Shaping a minibinder for a Paenibacillus GIY-YIG protein

The site on this GIY-YIG catalytic domain-containing protein from Paenibacillus poses a problem of mixed chemistry. Aromatic and aliphatic side chains lie among charged and polar ones, across both helices and loops. A binder has to shield the greasy groups from water without burying charges that have no partner.

The target sequence: MNKKEQRKQLVQSYQEKERRMGVFSITNKANGRRLIGASANLDGAWNRELFGLETGLHANKLLQADWNEYGPEAFEFEVLERIETKDKLMFDYKDVFQAESSDQATRTIREYRKEAAKREKIWIEKMNSYIPEGYNER

The starting design, a three-helix minibinder of 81 residues: GGFKKRIFDEPRKREGEVGPTTESYIAFLEILIGAKEFVTELLKRLKKEPDPKQRKKNKEDVKEINKFIFELYVKYKKLLQ

Predicted structure:
């Protein structure tokens, strides 16, 4: 198998990979503030947050301000909990540059996201991550 | 901005799975997927923005981000076909 075919198979295998759901934290080590978040795709959650922070367009204004002030090396990403799913959650990679997304295609995904939000809130309270002690908005 | 170099220079920071050349394609796909997910959510926020001046600025920011994502896609497009 040549190098091009190996890369094609690796990409195809990754596209068929099951999504992992869960709760994560982003911690500012300089001041101890945390953002607790939930994701239907934990493997890509840090990259999604990084893209927002690096562009200056993150939805969380306090986190964005501290990112700009303390710099990226002050922050640490951590998976707090994986949420077990009975059904497979699949990636859809075909539309990387299309505006349309199928990430909300099924009722099952919406139900798991509701469970993730419940666990996210439990972690927010456990970690005391509401503003001003953390980054989470009430 | 500086985020383009950071994103390009960090595909190997995925823990436990980053190898030299081969694994960098998976790390690159994860960056593209994360960027797409962020833009999708950003567009939802921007549709809700009531201020016309801020909407114009937001559209320009989205155009810059889409240009960057397109440059990434062109660079690695044979991996996504």
């Amino acid at each position: 198998m040549n190098k091009k075919e190996q890369r094609k198979q690796l990409v195809q295998s990754y596209q068929e990979k099951e999504r992992r759901m869960g709760v994560f934290s982003i911690t500012n080590k300089a001041n101890g503030r945390r953002l607790i978040g939930a994701s239907a795709n934990l493997d890509g959650a840090w990259n999604r947050e990084l893209f927002g922070l690096e562009t200056g367009l993150h939805a969380n204004k306090l986190l964005q301000a501290d990112w700009n002030e303390y710099g990226p090396e002050a922050f640490e990403f951590e998976v707090l909990e994986r949420i077990e799913t009975k059904d497979k959650l699949m990636f859809d990679y075909k539309d990387v540059f299309q505006a349309e997304s199928s990430d909300q295609a099924t009722r099952t995904i919406r139900e798991y996201r509701k469970e993730a939000a419940k666990r996210e809130k439990i972690w927010i309270e456990k970690m005391n991550s509401y503003i001003p002690e953390g980054y989470n908005e009430r | 901005g500086g985020f383009k170099k950071r994103i390009f220079d960090e595909p190997r920071k995925r823990e436990g799975e980053v190898g030299p050349t081969t694994e960098s394609y998976i790390a690159f796909l994860e960056i593209l997927i994360g960027a797409k997910e962020f833009v999708t959510e950003l567009l939802k926020r921007l549709k809700k923005e009531p201020d016309p001046k801020q909407r114009k600025k937001n559209k320009e920011d989205v155009k810059e981000i889409n240009k960057f994502i397109f440059e990434l896609y062109v660079k690695y497009k044979k991996l996504l076909q």

All structures and binding effects here are inferred by computation, not observed in experiments. Each mutation is made in the incumbent, the best binder so far, and the mutant is judged against it.

Problem: Quick sanity check on F38M: gain, loss, or wash?

Solution: A predicted loss. The binder's Phe38, in helix 2, rests against the target's Phe51, Gly52 and Leu57. The mutant cannot be placed reliably, so its contacts are unknown, but flexible methionine may be a poor substitute for a broad, rigid ring.

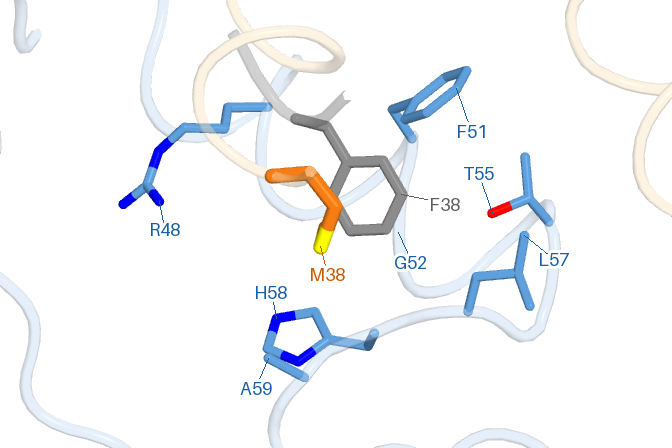
F38M, with the old side chain in gray, the new one in orange, and target residues including Phe51, Gly52 and Leu57 in blue. These views use one predicted model apiece and draw its polar contacts as dashes; the description keeps to bonds found in a majority of the models.

Problem: Is binding to the target enhanced by the K36A mutant?

Solution: No, it is predicted to be diminished. Lys36 in binder helix 2 lies against the target's Val96. The mutant has no trustworthy bound model, though alanine presumably lacks the reach of lysine's long hydrocarbon stem.

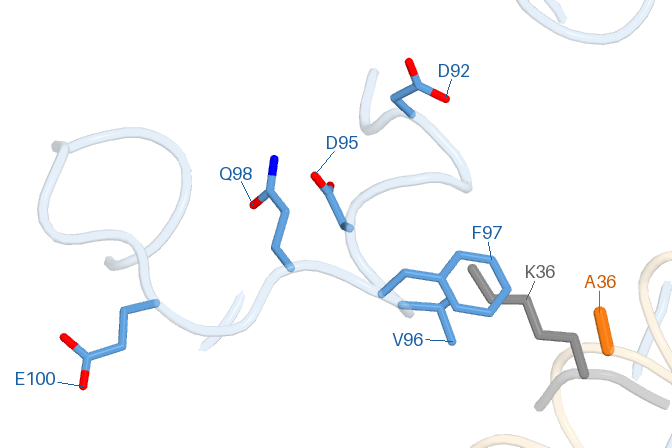
K36A, shown with the target's Asp95, Val96 and Phe97.

Problem: Which direction does binding move with F38L?

Solution: Sharply downward, by prediction. Leucine keeps the position greasy but gives up the ring that meets the target's Phe51, Gly52 and Leu57. Its placement is also uncertain, but together with methionine it suggests that hydrophobicity alone is not enough here.

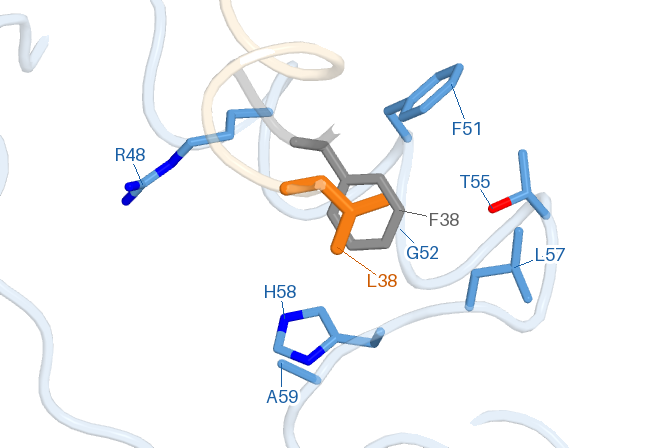
F38L, shown with the target's Phe51, Gly52 and Leu57.

Problem: How does F3L rate as a modification to binding?

Solution: Neutral, most likely, in the computation, so the starting design remains the incumbent. Phe3 in binder helix 1 touches the target's Glu54 and Thr55, while leucine keeps only Thr55. These polar neighbours seem not to need an aromatic partner.

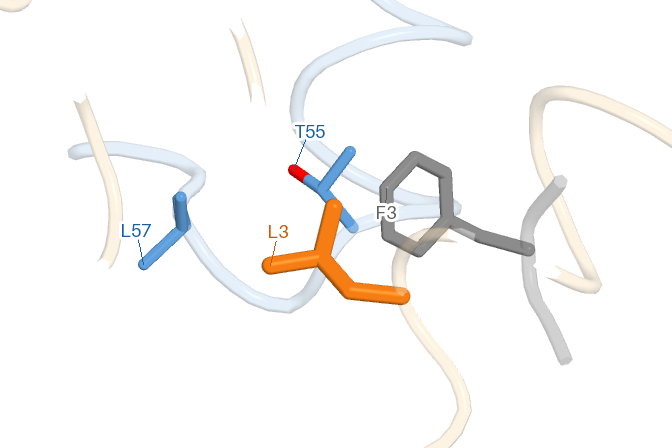
F3L near the target's Thr55 and Leu57, with the old binder overlaid on the new pose.

Problem: How would you describe the impact of F70L on binding?

Solution: Strongly positive, as predicted, and this mutant becomes the incumbent. Phe70 in binder helix 3 only grazes the target's Phe97, whereas leucine settles against it, perhaps because a smaller, branched side chain fits better beside that ring.

Elsewhere, the binder's Glu30 gains a salt bridge to target Arg19, and its Ile33 and Phe38 reach the target's Val96 and His58, respectively. The salt bridge from binder Arg6 to target Glu54 is lost.

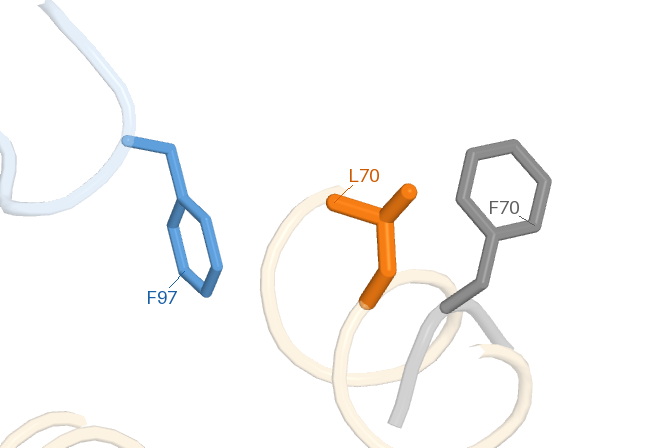
F70L beside the target's Phe97, with the old binder overlaid on the new pose.

Problem: Quick check on R6M: gain, loss, or wash?

Solution: A large predicted loss. In the incumbent, Arg6 of helix 1 hydrogen-bonds to the backbone of target Glu54. Methionine cannot donate that bond and leans on target Phe51 instead, while binder Leu70 loses touch with target Phe97. New nonpolar contacts by the binder's Leu29 and Ile33 apparently fail to compensate.

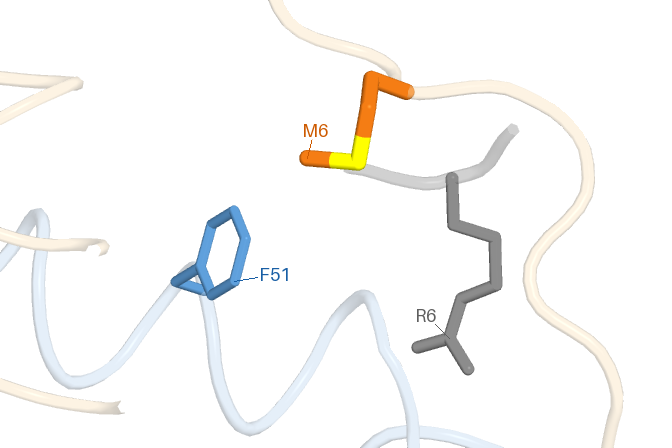
R6M beside the target's Phe51, with the old binder overlaid on the new pose.

Problem: Does V74E enhance binding to the target?

Solution: No, modelled binding is greatly diminished. Neither valine nor glutamate at this helix 3 position keeps a lasting hold on the target, so direct contacts do not explain the result. The added charge might disturb how the helices sit: among other shifts, the binder's Glu30 and Phe38 part from the target's Arg19 and His58.

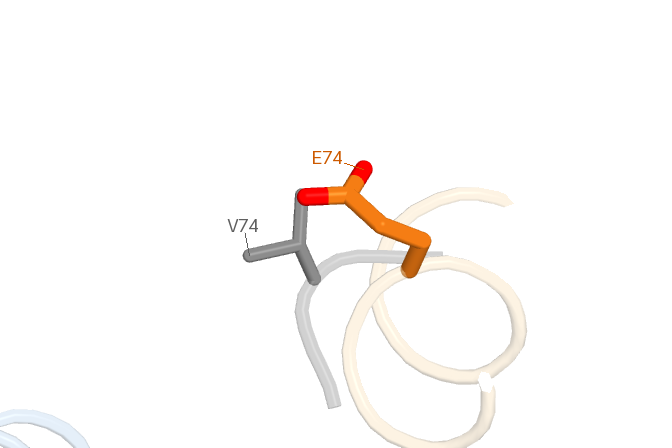
V74E, with no target residue near enough to be drawn.

Problem: Which way does binding move with R6K?

Solution: Far downward, in the prediction. Lysine keeps the positive charge but merely brushes target Glu54, without arginine's hydrogen bond to its backbone. Since methionine also fares badly, the position probably depends on the reach and bonding geometry of arginine's guanidinium group.

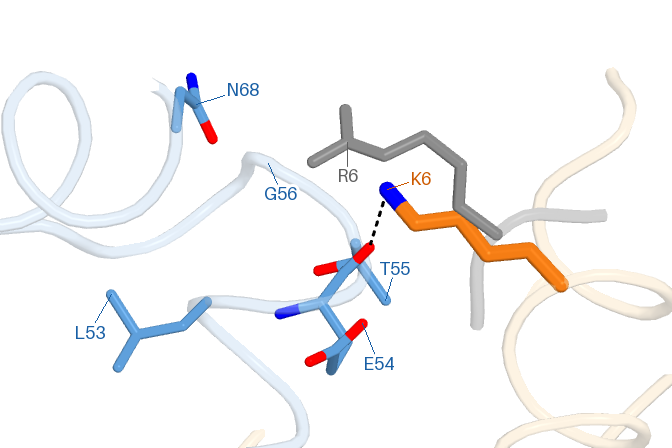
R6K, shown with the target's Glu54, Thr55 and Gly56.

Problem: How would you rate A35M as a modification?

Solution: Most likely harmful to predicted binding. Both Ala35 in binder helix 2 and its replacement contact target Phe51. Some contacts form elsewhere, but the binder's Ile33 and Leu70 come away from the target's Val96 and Phe97, suggesting that extra bulk unsettles a close fit.

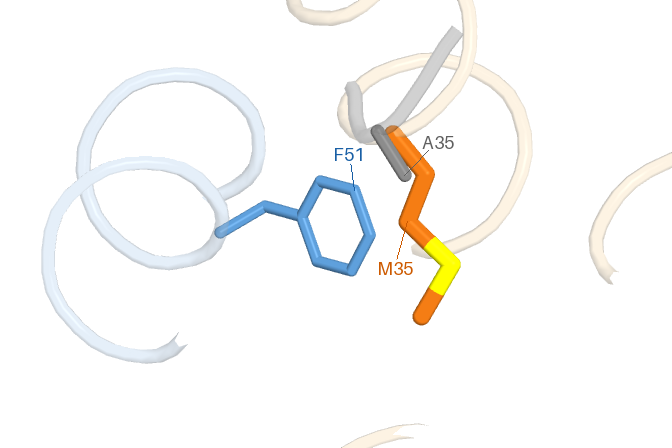
A35M beside the target's Phe51.

Problem: What is the impact of F3M on binding?

Solution: Negative, the computation suggests. Methionine sits against target Thr55 just as the incumbent's Phe3 does. The contacts do not explain why it fares worse when leucine is tolerated in the starting design.

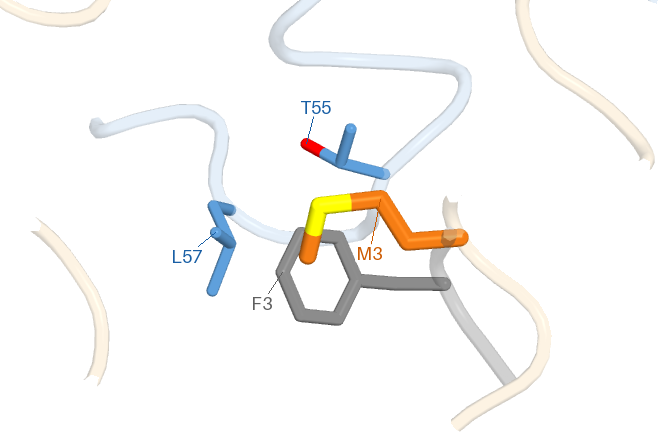
F3M near the target's Thr55 and Leu57, with the old binder overlaid on the new pose.

Problem: Is L70K a gain, a loss, or a wash?

Solution: A heavy computed loss. The binder's Leu70 nestles against target Phe97, but lysine finds no stable partner, and binder Lys36 also leaves that ring. Alongside the phenylalanine result, this points to a preference for a compact, nonpolar side chain at position 70.

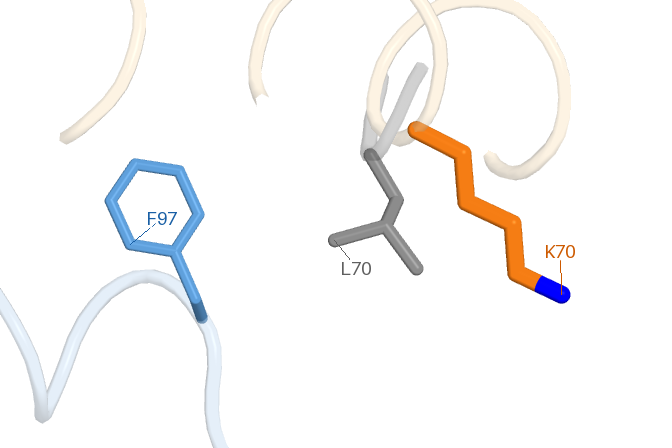
L70K beside the target's Phe97.

Problem: Is binding enhanced by the Y25Q mutant?

Solution: No, it is expected to be much diminished. Tyr25 in helix 2 has no persistent target contact in the incumbent, and glutamine only skims target Arg7. Yet the binder shifts, gaining contact with the target's Tyr14 and Leu57 while its own Ile33 and Lys36 slip off the target's Val96 and Phe97. The tyrosine may support the bound arrangement indirectly.

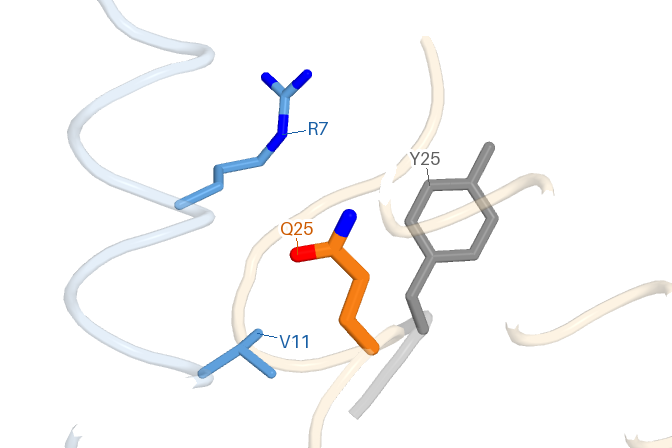
Y25Q, shown with the target's Arg7 and Val11.

Problem: In which direction does P11L move binding?

Solution: Steeply upward, by prediction, making P11L+F70L the incumbent. Pro11 in binder helix 1 makes no sustained contact, whereas leucine reaches target Phe51. Proline also lacks the backbone NH that helical hydrogen bonding uses, so the gain may reflect both a steadier helix and better cover for the ring.

Nearby, the binder's Arg6 and Ile7 now meet target Leu57, and that arginine hydrogen-bonds to the backbone of target Thr55. The improvement comes even though binder Glu30 gives up polar links to the target's Tyr14, Arg19 and Asn47.

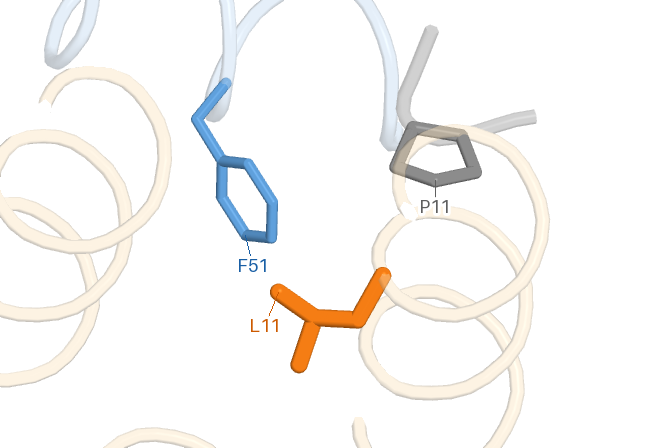
P11L beside the target's Phe51, with the old binder overlaid on the new pose.

Problem: How does I31Y rate as a modification to binding?

Solution: Neutral, most likely, in the model, and it is not kept. Ile31 in binder helix 2 scarcely reaches target Asn47, while tyrosine lies against target Phe51. Other binder side chains already cover that ring, so another may add little.

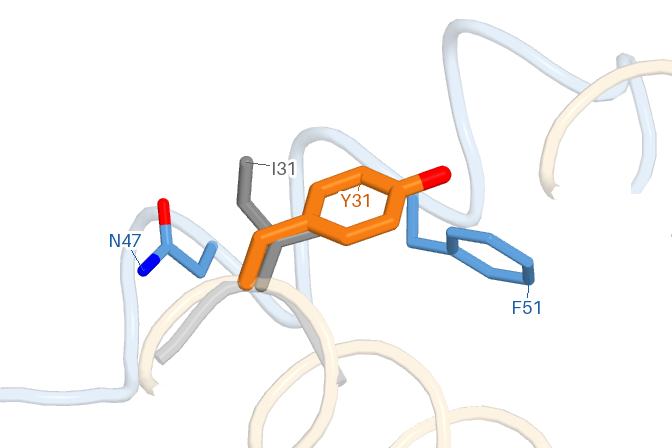
I31Y, shown with the target's Asn47 and Phe51.

Problem: How would you describe the effect of R45A on binding?

Solution: Negligible, according to the prediction, and the incumbent stands. Arg45 in binder helix 2 hydrogen-bonds to the backbone of target Leu57 and touches target Ala59, and alanine does neither. Water may replace this bond at little cost.

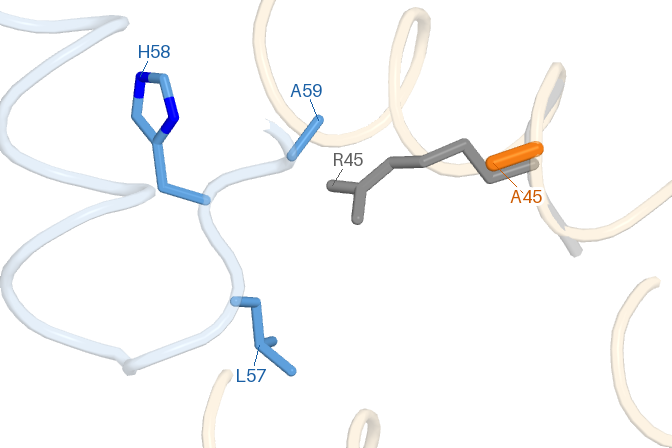
R45A, shown with the target's Leu57, His58 and Ala59.

Problem: Quick sanity check on G34L: gain, loss, or wash?

Solution: A predicted loss. Gly34 in binder helix 2 lies just within reach of the target's Gly44, Asn47 and Arg48, and leucine presses against them. Despite gains elsewhere, binder Glu37 loses its hydrogen bond to target Asn41, and binder Glu30 its salt bridge to target Lys17. The added side chain probably acts as a wedge between closely approaching helices.

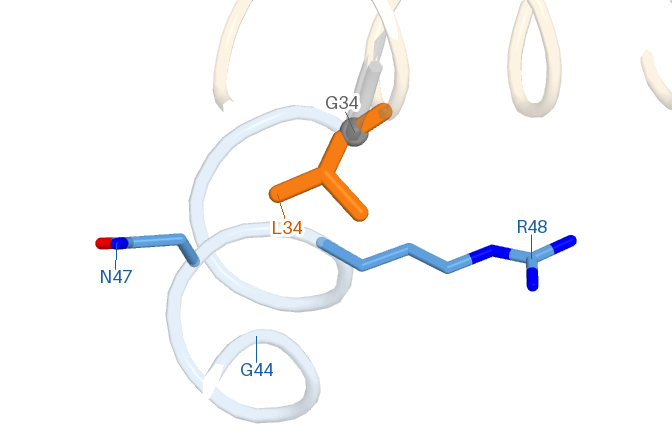
G34L, shown with the target's Gly44, Asn47 and Arg48.

The best design overall is P11L+F70L, which is predicted to bind far better than the start.

Its sequence: GGFKKRIFDELRKREGEVGPTTESYIAFLEILIGAKEFVTELLKRLKKEPDPKQRKKNKEDVKEINKFILELYVKYKKLLQ

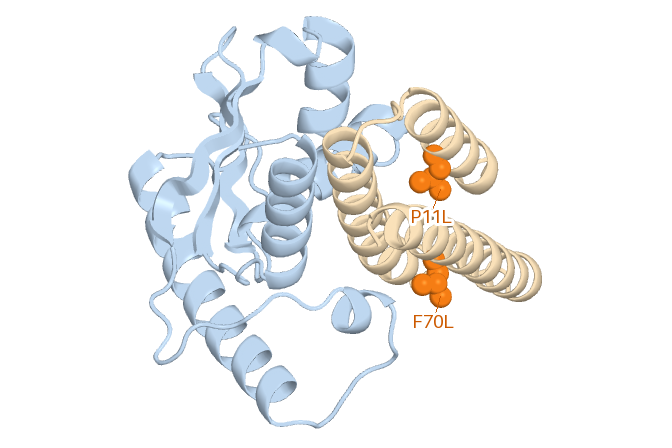
The whole final complex, with the target in pale blue, the binder in pale orange and the side chains changed by P11L+F70L as orange spheres.

The predictions favor a binder that fits nonpolar side chains around the target's Phe51 and Phe97. Binder Ile7, Leu11, Ala35 and Phe38 cover the first ring, with leucine preferred over proline at 11, a small residue at 35 and an aromatic one at 38. Binder Lys36, Ile69, Leu70 and Tyr73 cover the second, with a long side chain preferred at 36 and a compact aliphatic one at 70. The binder's Ile26, Leu29 and Leu80 extend the interface over target Tyr14, although no mutant tests them.

Among the binder's polar contacts, the predictions favor keeping Arg6 bonded to the target backbone, while Arg45 appears dispensable. They argue against bulk at binder positions 34 and 35, methionine at 3, lysine at 70, glutamine at 25 and glutamate at 74. Those last two show that a position can matter even without steady contact with the target.